Biochemist: The target is a HipA N-terminal subdomain 1 domain-containing protein from Bacteroidota, possibly just one domain of it: MLKFVKKLWKPESQQTIHAPQDVSANFKLTWRTLEIGTLSLKDGKWSFKYSDAFKKQDIIKPLPDFPDIDKVYNSDELYPFFVLRLPGTGQPKVKETIEKEKIDPDNEAELLRRFGKRTIANSFILQYV

The starting binder is a nanobody, numbered sequentially along its chain: QVQLQESGGGLVQPGGSLRLSCAASGTSVDYLLLGWYRQAPGKERELVASIYGNGDTEYAESVEGRFTISRDNVKNTLYLQMNSLKPEDTAMYYCRDEFYGSWGQGTQVTVSS

The predicted pose of the binder on its target:
Amino acid sequence: MLKFVKKLWKPESQQTIHAPQDVSANFKLTWRTLEIGTLSLKDGKWSFKYSDAFKKQDIIKPLPDFPDIDKVYNSDELYPFFVLRLPGTGQPKVKETIEKEKIDPDNEAELLRRFGKRTIANSFILQYV
Amino acid sequence: QVQLQESGGGLVQPGGSLRLSCAASGTSVDYLLLGWYRQAPGKERELVASIYGNGDTEYAESVEGRFTISRDNVKNTLYLQMNSLKPEDTAMYYCRDEFYGSWGQGTQVTVSS
């Protein structure tokens, strides 16, 4: 995962995956019945913030990428915690789905909506809203 | 990157005890949502015990009162103390981090007379 994150931070790779400026999207991150927070895209900016429900509990510590529960995080690039949910677009089934559903392969928000809800790596759910 | 490695399994007689260890690297164990799972031959992996960020613990009914999950932040290690072992506790035991979904390679526990 660190190698993937480092690749996304290198200048040469930035031109391949960026959210278009006119796209907006909202996602709710949950664990079982607990709402963790909201991931949003607006005007080319990704943001993440914790929910009030998350701030009122002490069972789960803050995510390492977002250590301050009161901060609204903003970035021009999708955060590493969420990038791991994007599919390998070179995989035959992923390419077929992108073509059939006319998904823009350069639109991270559409990729995340279609492929990013569940992952075998953890039990967090990322729900498009 | 979180990595997990189990140790401490072995062959033990019924009524015996073992302590399993799960060494973590990549982050502190108190920042992980950690659990012990086990898988007997031909069965699905099942959750045995969990420890939450605040230190609260939960146990499967089949092991409650006999098993104790704990962590050591200095050694960055998760433990499972298993007492009063029974033949049905025979399984491959795995630790898991729910944050990144990391699994260890497993350590075998065999309880046999």

How does it sit?

Structural biologist: All structures and outcomes here are computed predictions, with nothing measured. The binder mostly meets target loops. In CDR1, Asp30 rests against target Lys61, and Leu33 against target Trp31, a strand residue. In CDR2, Tyr52 and Gly53 meet target Ile59, while Asn54 hydrogen-bonds to target Asp58. In CDR3, Phe99 and Gly101 reach target Phe124 and Ala121.

Biochemist: The first candidate takes binder glycine 53 to arginine. The glycine shares a backbone hydrogen bond with target Ile59.

Structural biologist: It comes out behind in the prediction and cannot be placed reliably. A long side chain may not fit where the backbones approach so closely.

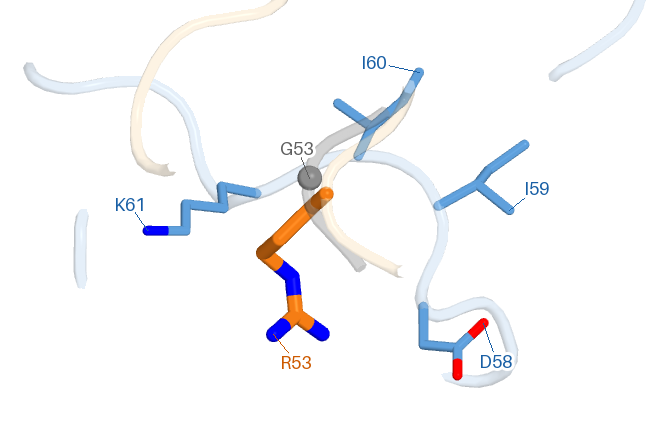
Glycine 53 to arginine near target Asp58 to Lys61, with the old side chain gray, the new one orange and target residues blue. In every panel, a dashed line is a polar contact in that particular model; the discussion ignores those that don't recur across predictions.

Biochemist: What about binder phenylalanine 99 to tryptophan? The phenylalanine lies against target Phe124.

Structural biologist: The two come out about level. The pose is uncertain, so I can't say what the larger ring touches.

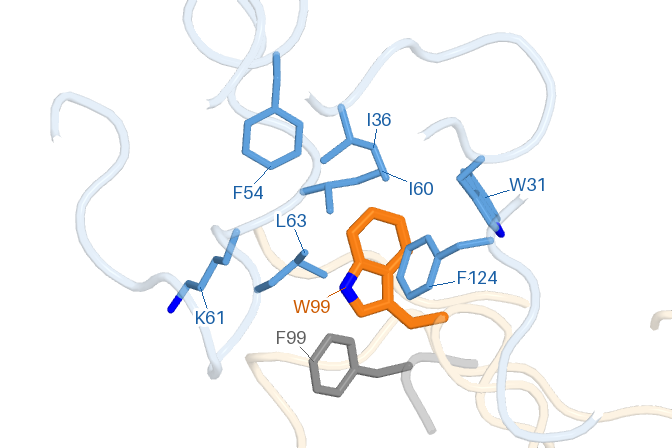
Phenylalanine 99 to tryptophan, with target Trp31, Ile60 and Phe124.

Biochemist: Binder glutamate 98 only grazes target Asn122 and Ser123. Suppose it becomes tyrosine?

Structural biologist: That falls behind, with no dependable pose. Losing the charge or adding a ring could be responsible.

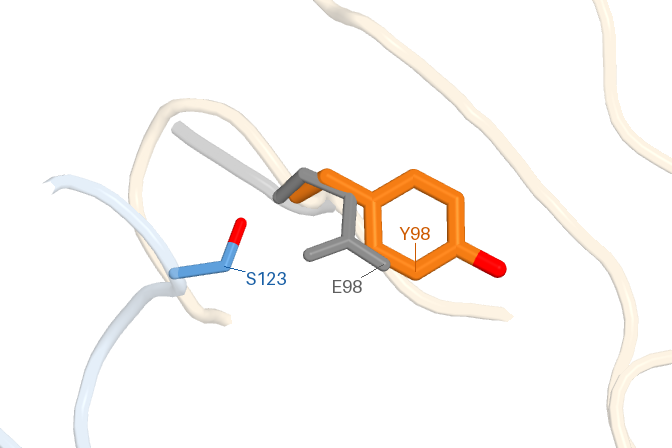
Glutamate 98 to tyrosine, overlaid on the earlier pose beside target Ser123.

Biochemist: And binder tyrosine 100, which brushes target Ala121 and Asn122, to valine?

Structural biologist: The running best stays ahead. The variant's placement is unclear, but the tyrosine may matter more than its light contacts suggest.

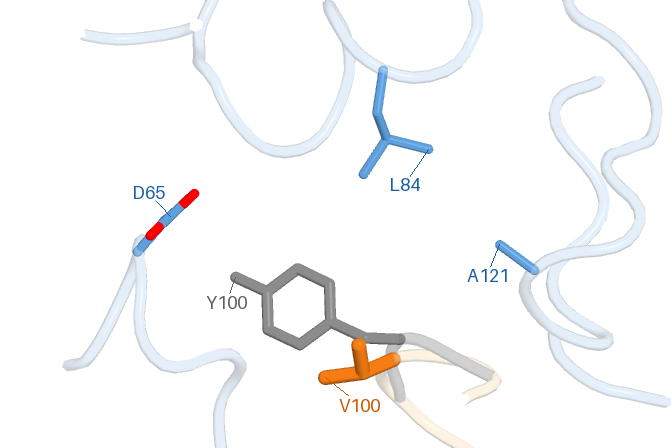
Tyrosine 100 to valine, overlaid on the earlier pose near target Asp65, Leu84 and Ala121.

Biochemist: Next is binder leucine 33 to glutamate, where the leucine leans on target Trp31.

Structural biologist: It comes out behind, without a trustworthy pose. A charged group is probably a poor replacement for hydrocarbon against that ring.

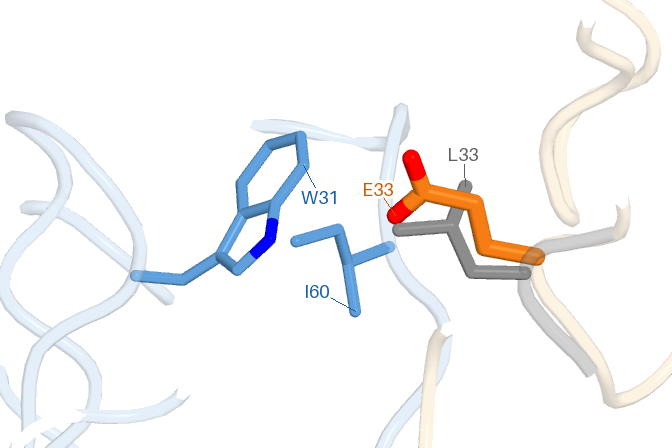
Leucine 33 to glutamate, overlaid on the earlier pose by target Trp31 and Ile60.

Biochemist: How does binder aspartate 30 to alanine fare? The aspartate touches target Lys61.

Structural biologist: The prediction puts it behind and leaves its position unresolved. Alanine plausibly gives up an attraction to the positive lysine.

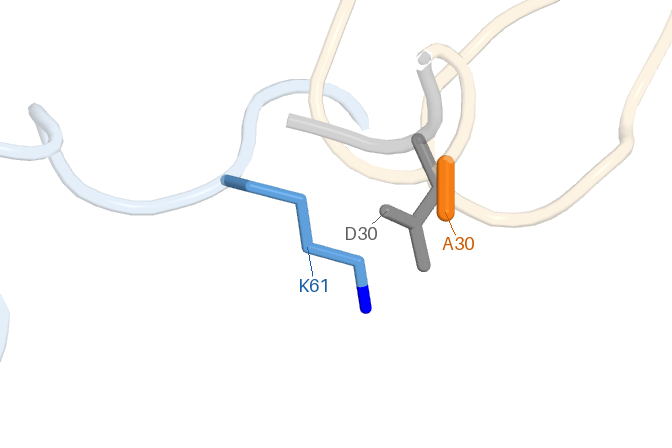
Aspartate 30 to alanine, beside target Lys61.

Biochemist: The binder's own Tyr31 skims target Lys61 and Pro62. What about tyrosine 31 to glutamine?

Structural biologist: It roughly ties, and isn't carried forward. The glutamine makes no lasting contact, though binder Asn54 now touches target Ile59. The ring seems to contribute little in this design.

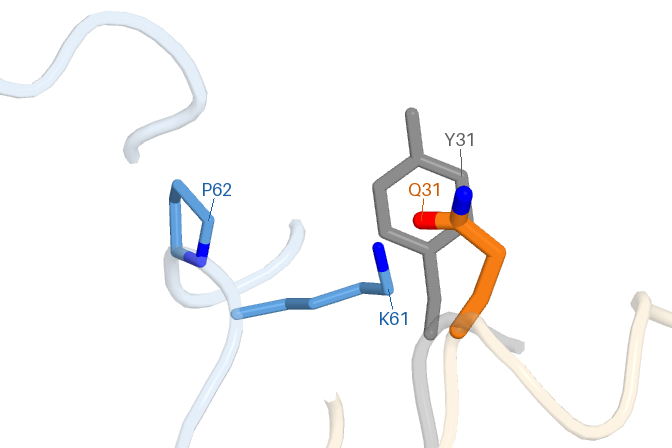
Tyrosine 31 to glutamine, with target Lys61 and Pro62.

Biochemist: Back at the light contact with target Ala121 and Asn122, what of binder tyrosine 100 to glutamine?

Structural biologist: This candidate comes out behind, with no settled pose. Neither a small hydrophobic residue nor a polar one matches tyrosine, which suggests its ring is useful.

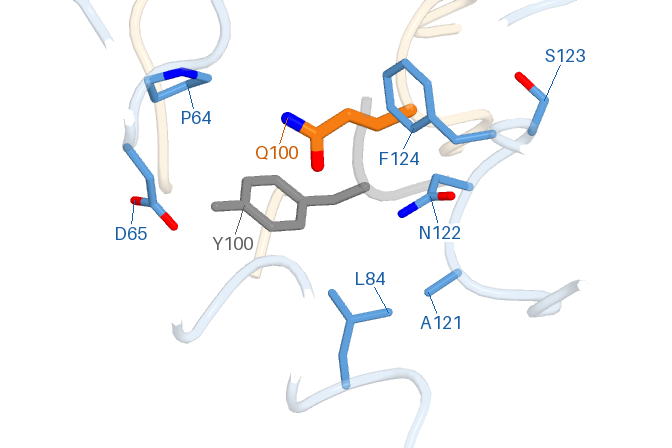
Tyrosine 100 to glutamine, near target Pro64, Asp65 and Ala121 to Phe124.

Biochemist: Now binder glycine 101 to leucine. The glycine's backbone hydrogen-bonds to that of target Ala121.

Structural biologist: It comes out ahead in the prediction and becomes the running best. Leucine trades that bond for packing against target Asn122 and Ser123. Binder Glu98 gains a salt bridge with target Arg32, binder Phe99 reaches target Trp31, and binder Asn54 touches target Ile59. The added side chain may help seat all of CDR3.

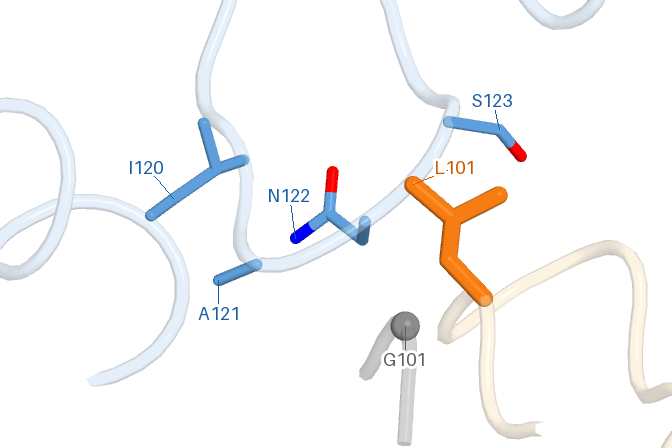
Glycine 101 to leucine, with target Ile120 to Ser123.

Biochemist: In that design, binder Phe99 contacts target Trp31, Ile60 and Phe124, and hydrogen-bonds through its backbone to target Ser123. What does phenylalanine 99 to leucine do?

Structural biologist: It moves far ahead and is kept. Leucine retains all those contacts. Binder Tyr100 now meets target Phe124, while binder Asn54 leaves target Ile59 and gains a backbone bond with target Asp58. I infer that the smaller, branched side chain fits this hydrophobic cluster more comfortably.

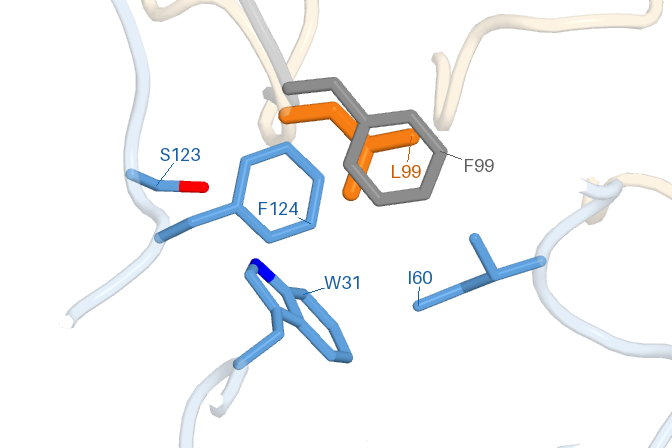
Phenylalanine 99 to leucine, among target Trp31, Ile60, Ser123 and Phe124.

Biochemist: What about binder glycine 53 to asparagine, at the backbone bond with target Ile59?

Structural biologist: That lands far behind. Asparagine keeps the bond, touches target Ile59, Ile60 and Lys61, and hydrogen-bonds to the lysine's backbone. Binder Tyr31 reaches target Pro64, but binder Asn54 loses its backbone bond with target Asp58. More contacts needn't mean a better design. Given arginine's result too, this loop may need glycine's small size or flexibility.

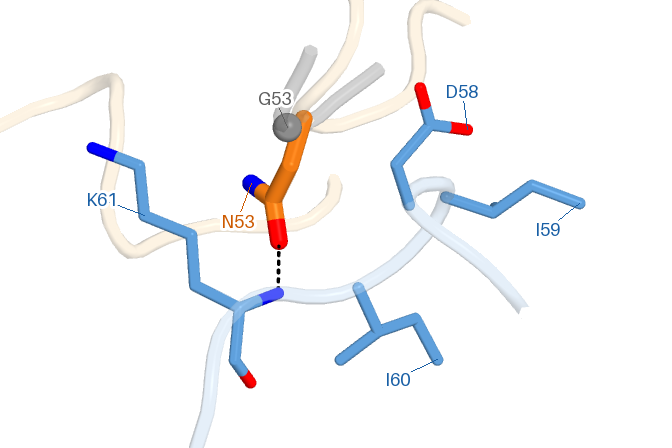
Glycine 53 to asparagine, alongside target Asp58 to Lys61.

Biochemist: Binder Asn54 lies against target Asp58 and hydrogen-bonds to it, including backbone to backbone. And asparagine 54 to arginine?

Structural biologist: It comes out behind. Arginine still touches target Asp58, but loses the hydrogen bonds and forms no salt bridge, apparently gaining nothing in exchange.

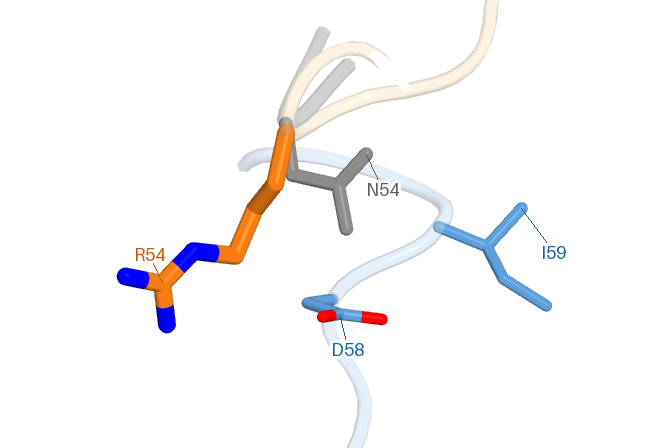
Asparagine 54 to arginine, with target Asp58 and Ile59.

Biochemist: Take binder leucine 99 to tryptophan. The leucine nestles among target Trp31, Ile60 and Phe124, its backbone bonded to target Ser123.

Structural biologist: The prediction leaves it far behind, with no reliable placement. Tryptophan earlier only matched phenylalanine, so both rings may be too bulky for a spot that suits leucine.

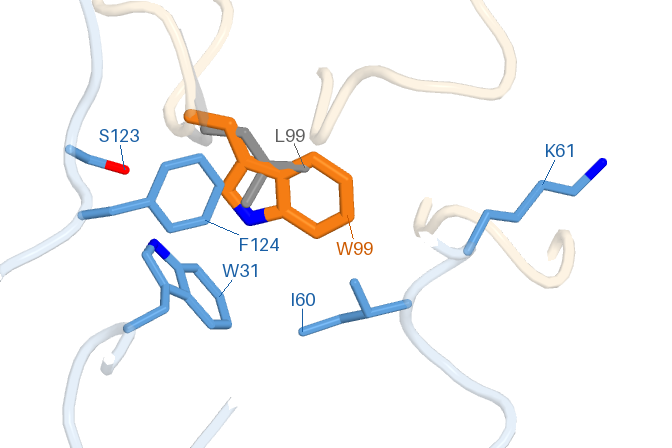
Leucine 99 to tryptophan, near target Trp31, Ile60, Ser123 and Phe124.

Biochemist: How about binder asparagine 54 to tyrosine, at those hydrogen bonds with target Asp58?

Structural biologist: This one comes out ahead and takes over as the running best. Tyrosine also gives up the bonds, but lies against both target Asp58 and Lys61, and binder Tyr31 reaches target Pro64. The broader packing seems to outweigh that loss and two new like-charge approaches: binder Asp56 near target Asp58, and binder framework Arg71 near target Lys61.

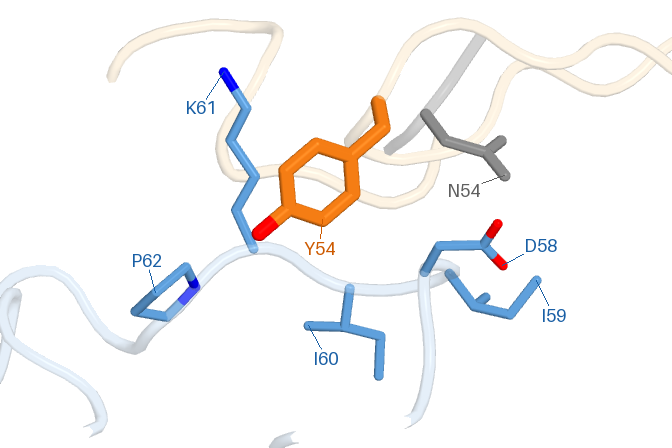
Asparagine 54 to tyrosine, with target Asp58 to Pro62.

Biochemist: With Tyr54 in place, what of binder leucine 99 to tryptophan? The leucine still meets target Trp31, Ile60, Ser123 and Phe124.

Structural biologist: Again it comes out far behind, its pose undetermined. The CDR2 substitution doesn't appear to make room for the larger side chain.

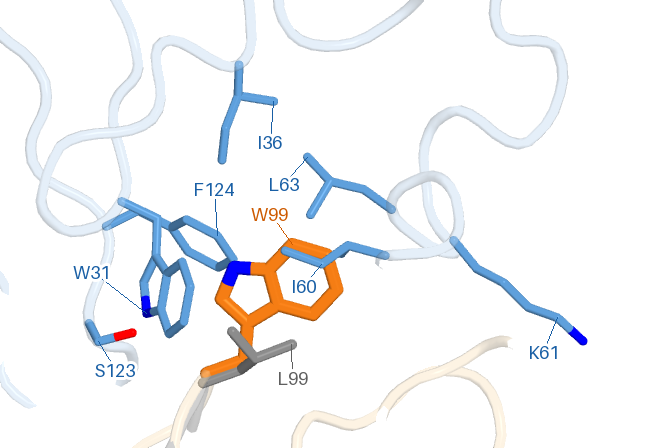
Leucine 99 to tryptophan in the Tyr54 design, with target Trp31, Ile60 and Phe124.

Biochemist: Which design is best overall?

Structural biologist: The one combining glycine 101 to leucine, phenylalanine 99 to leucine and asparagine 54 to tyrosine. It comes out far ahead of the start, with a confidently predicted interface: QVQLQESGGGLVQPGGSLRLSCAASGTSVDYLLLGWYRQAPGKERELVASIYGYGDTEYAESVEGRFTISRDNVKNTLYLQMNSLKPEDTAMYYCRDELYLSWGQGTQVTVSS

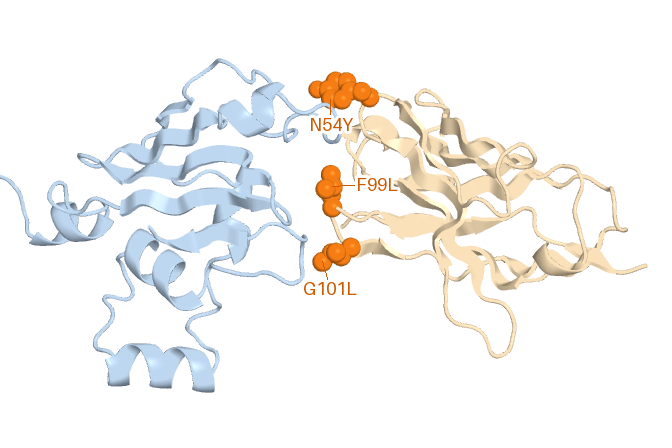
The whole final complex, with the target pale blue, the binder pale orange and the substituted side chains as orange spheres.

Biochemist: So what does this target want from a binder?

Structural biologist: The predictions favor leucine at binder position 99, against target Trp31, Ile60 and Phe124, with its backbone bonded to target Ser123. Beside it they favor Leu101 on target Asn122 and Ser123, aromatic Tyr100 on target Asn122 and Phe124, and hydrophobic Leu33 on target Trp31. Acidic binder Asp30 and Glu98 form modelled salt bridges with target Lys61 and Arg32. In CDR2, they favor Gly53 bonded to the backbone of target Ile59, flanked by Tyr52, which was never varied, and Tyr54 spanning target Asp58 and Lys61.

On the binder, they disfavor large rings at 99, arginine or asparagine at 53, arginine at 54, glutamate at 33, valine or glutamine at 100, and the substitutions that removed the acids at 30 and 98.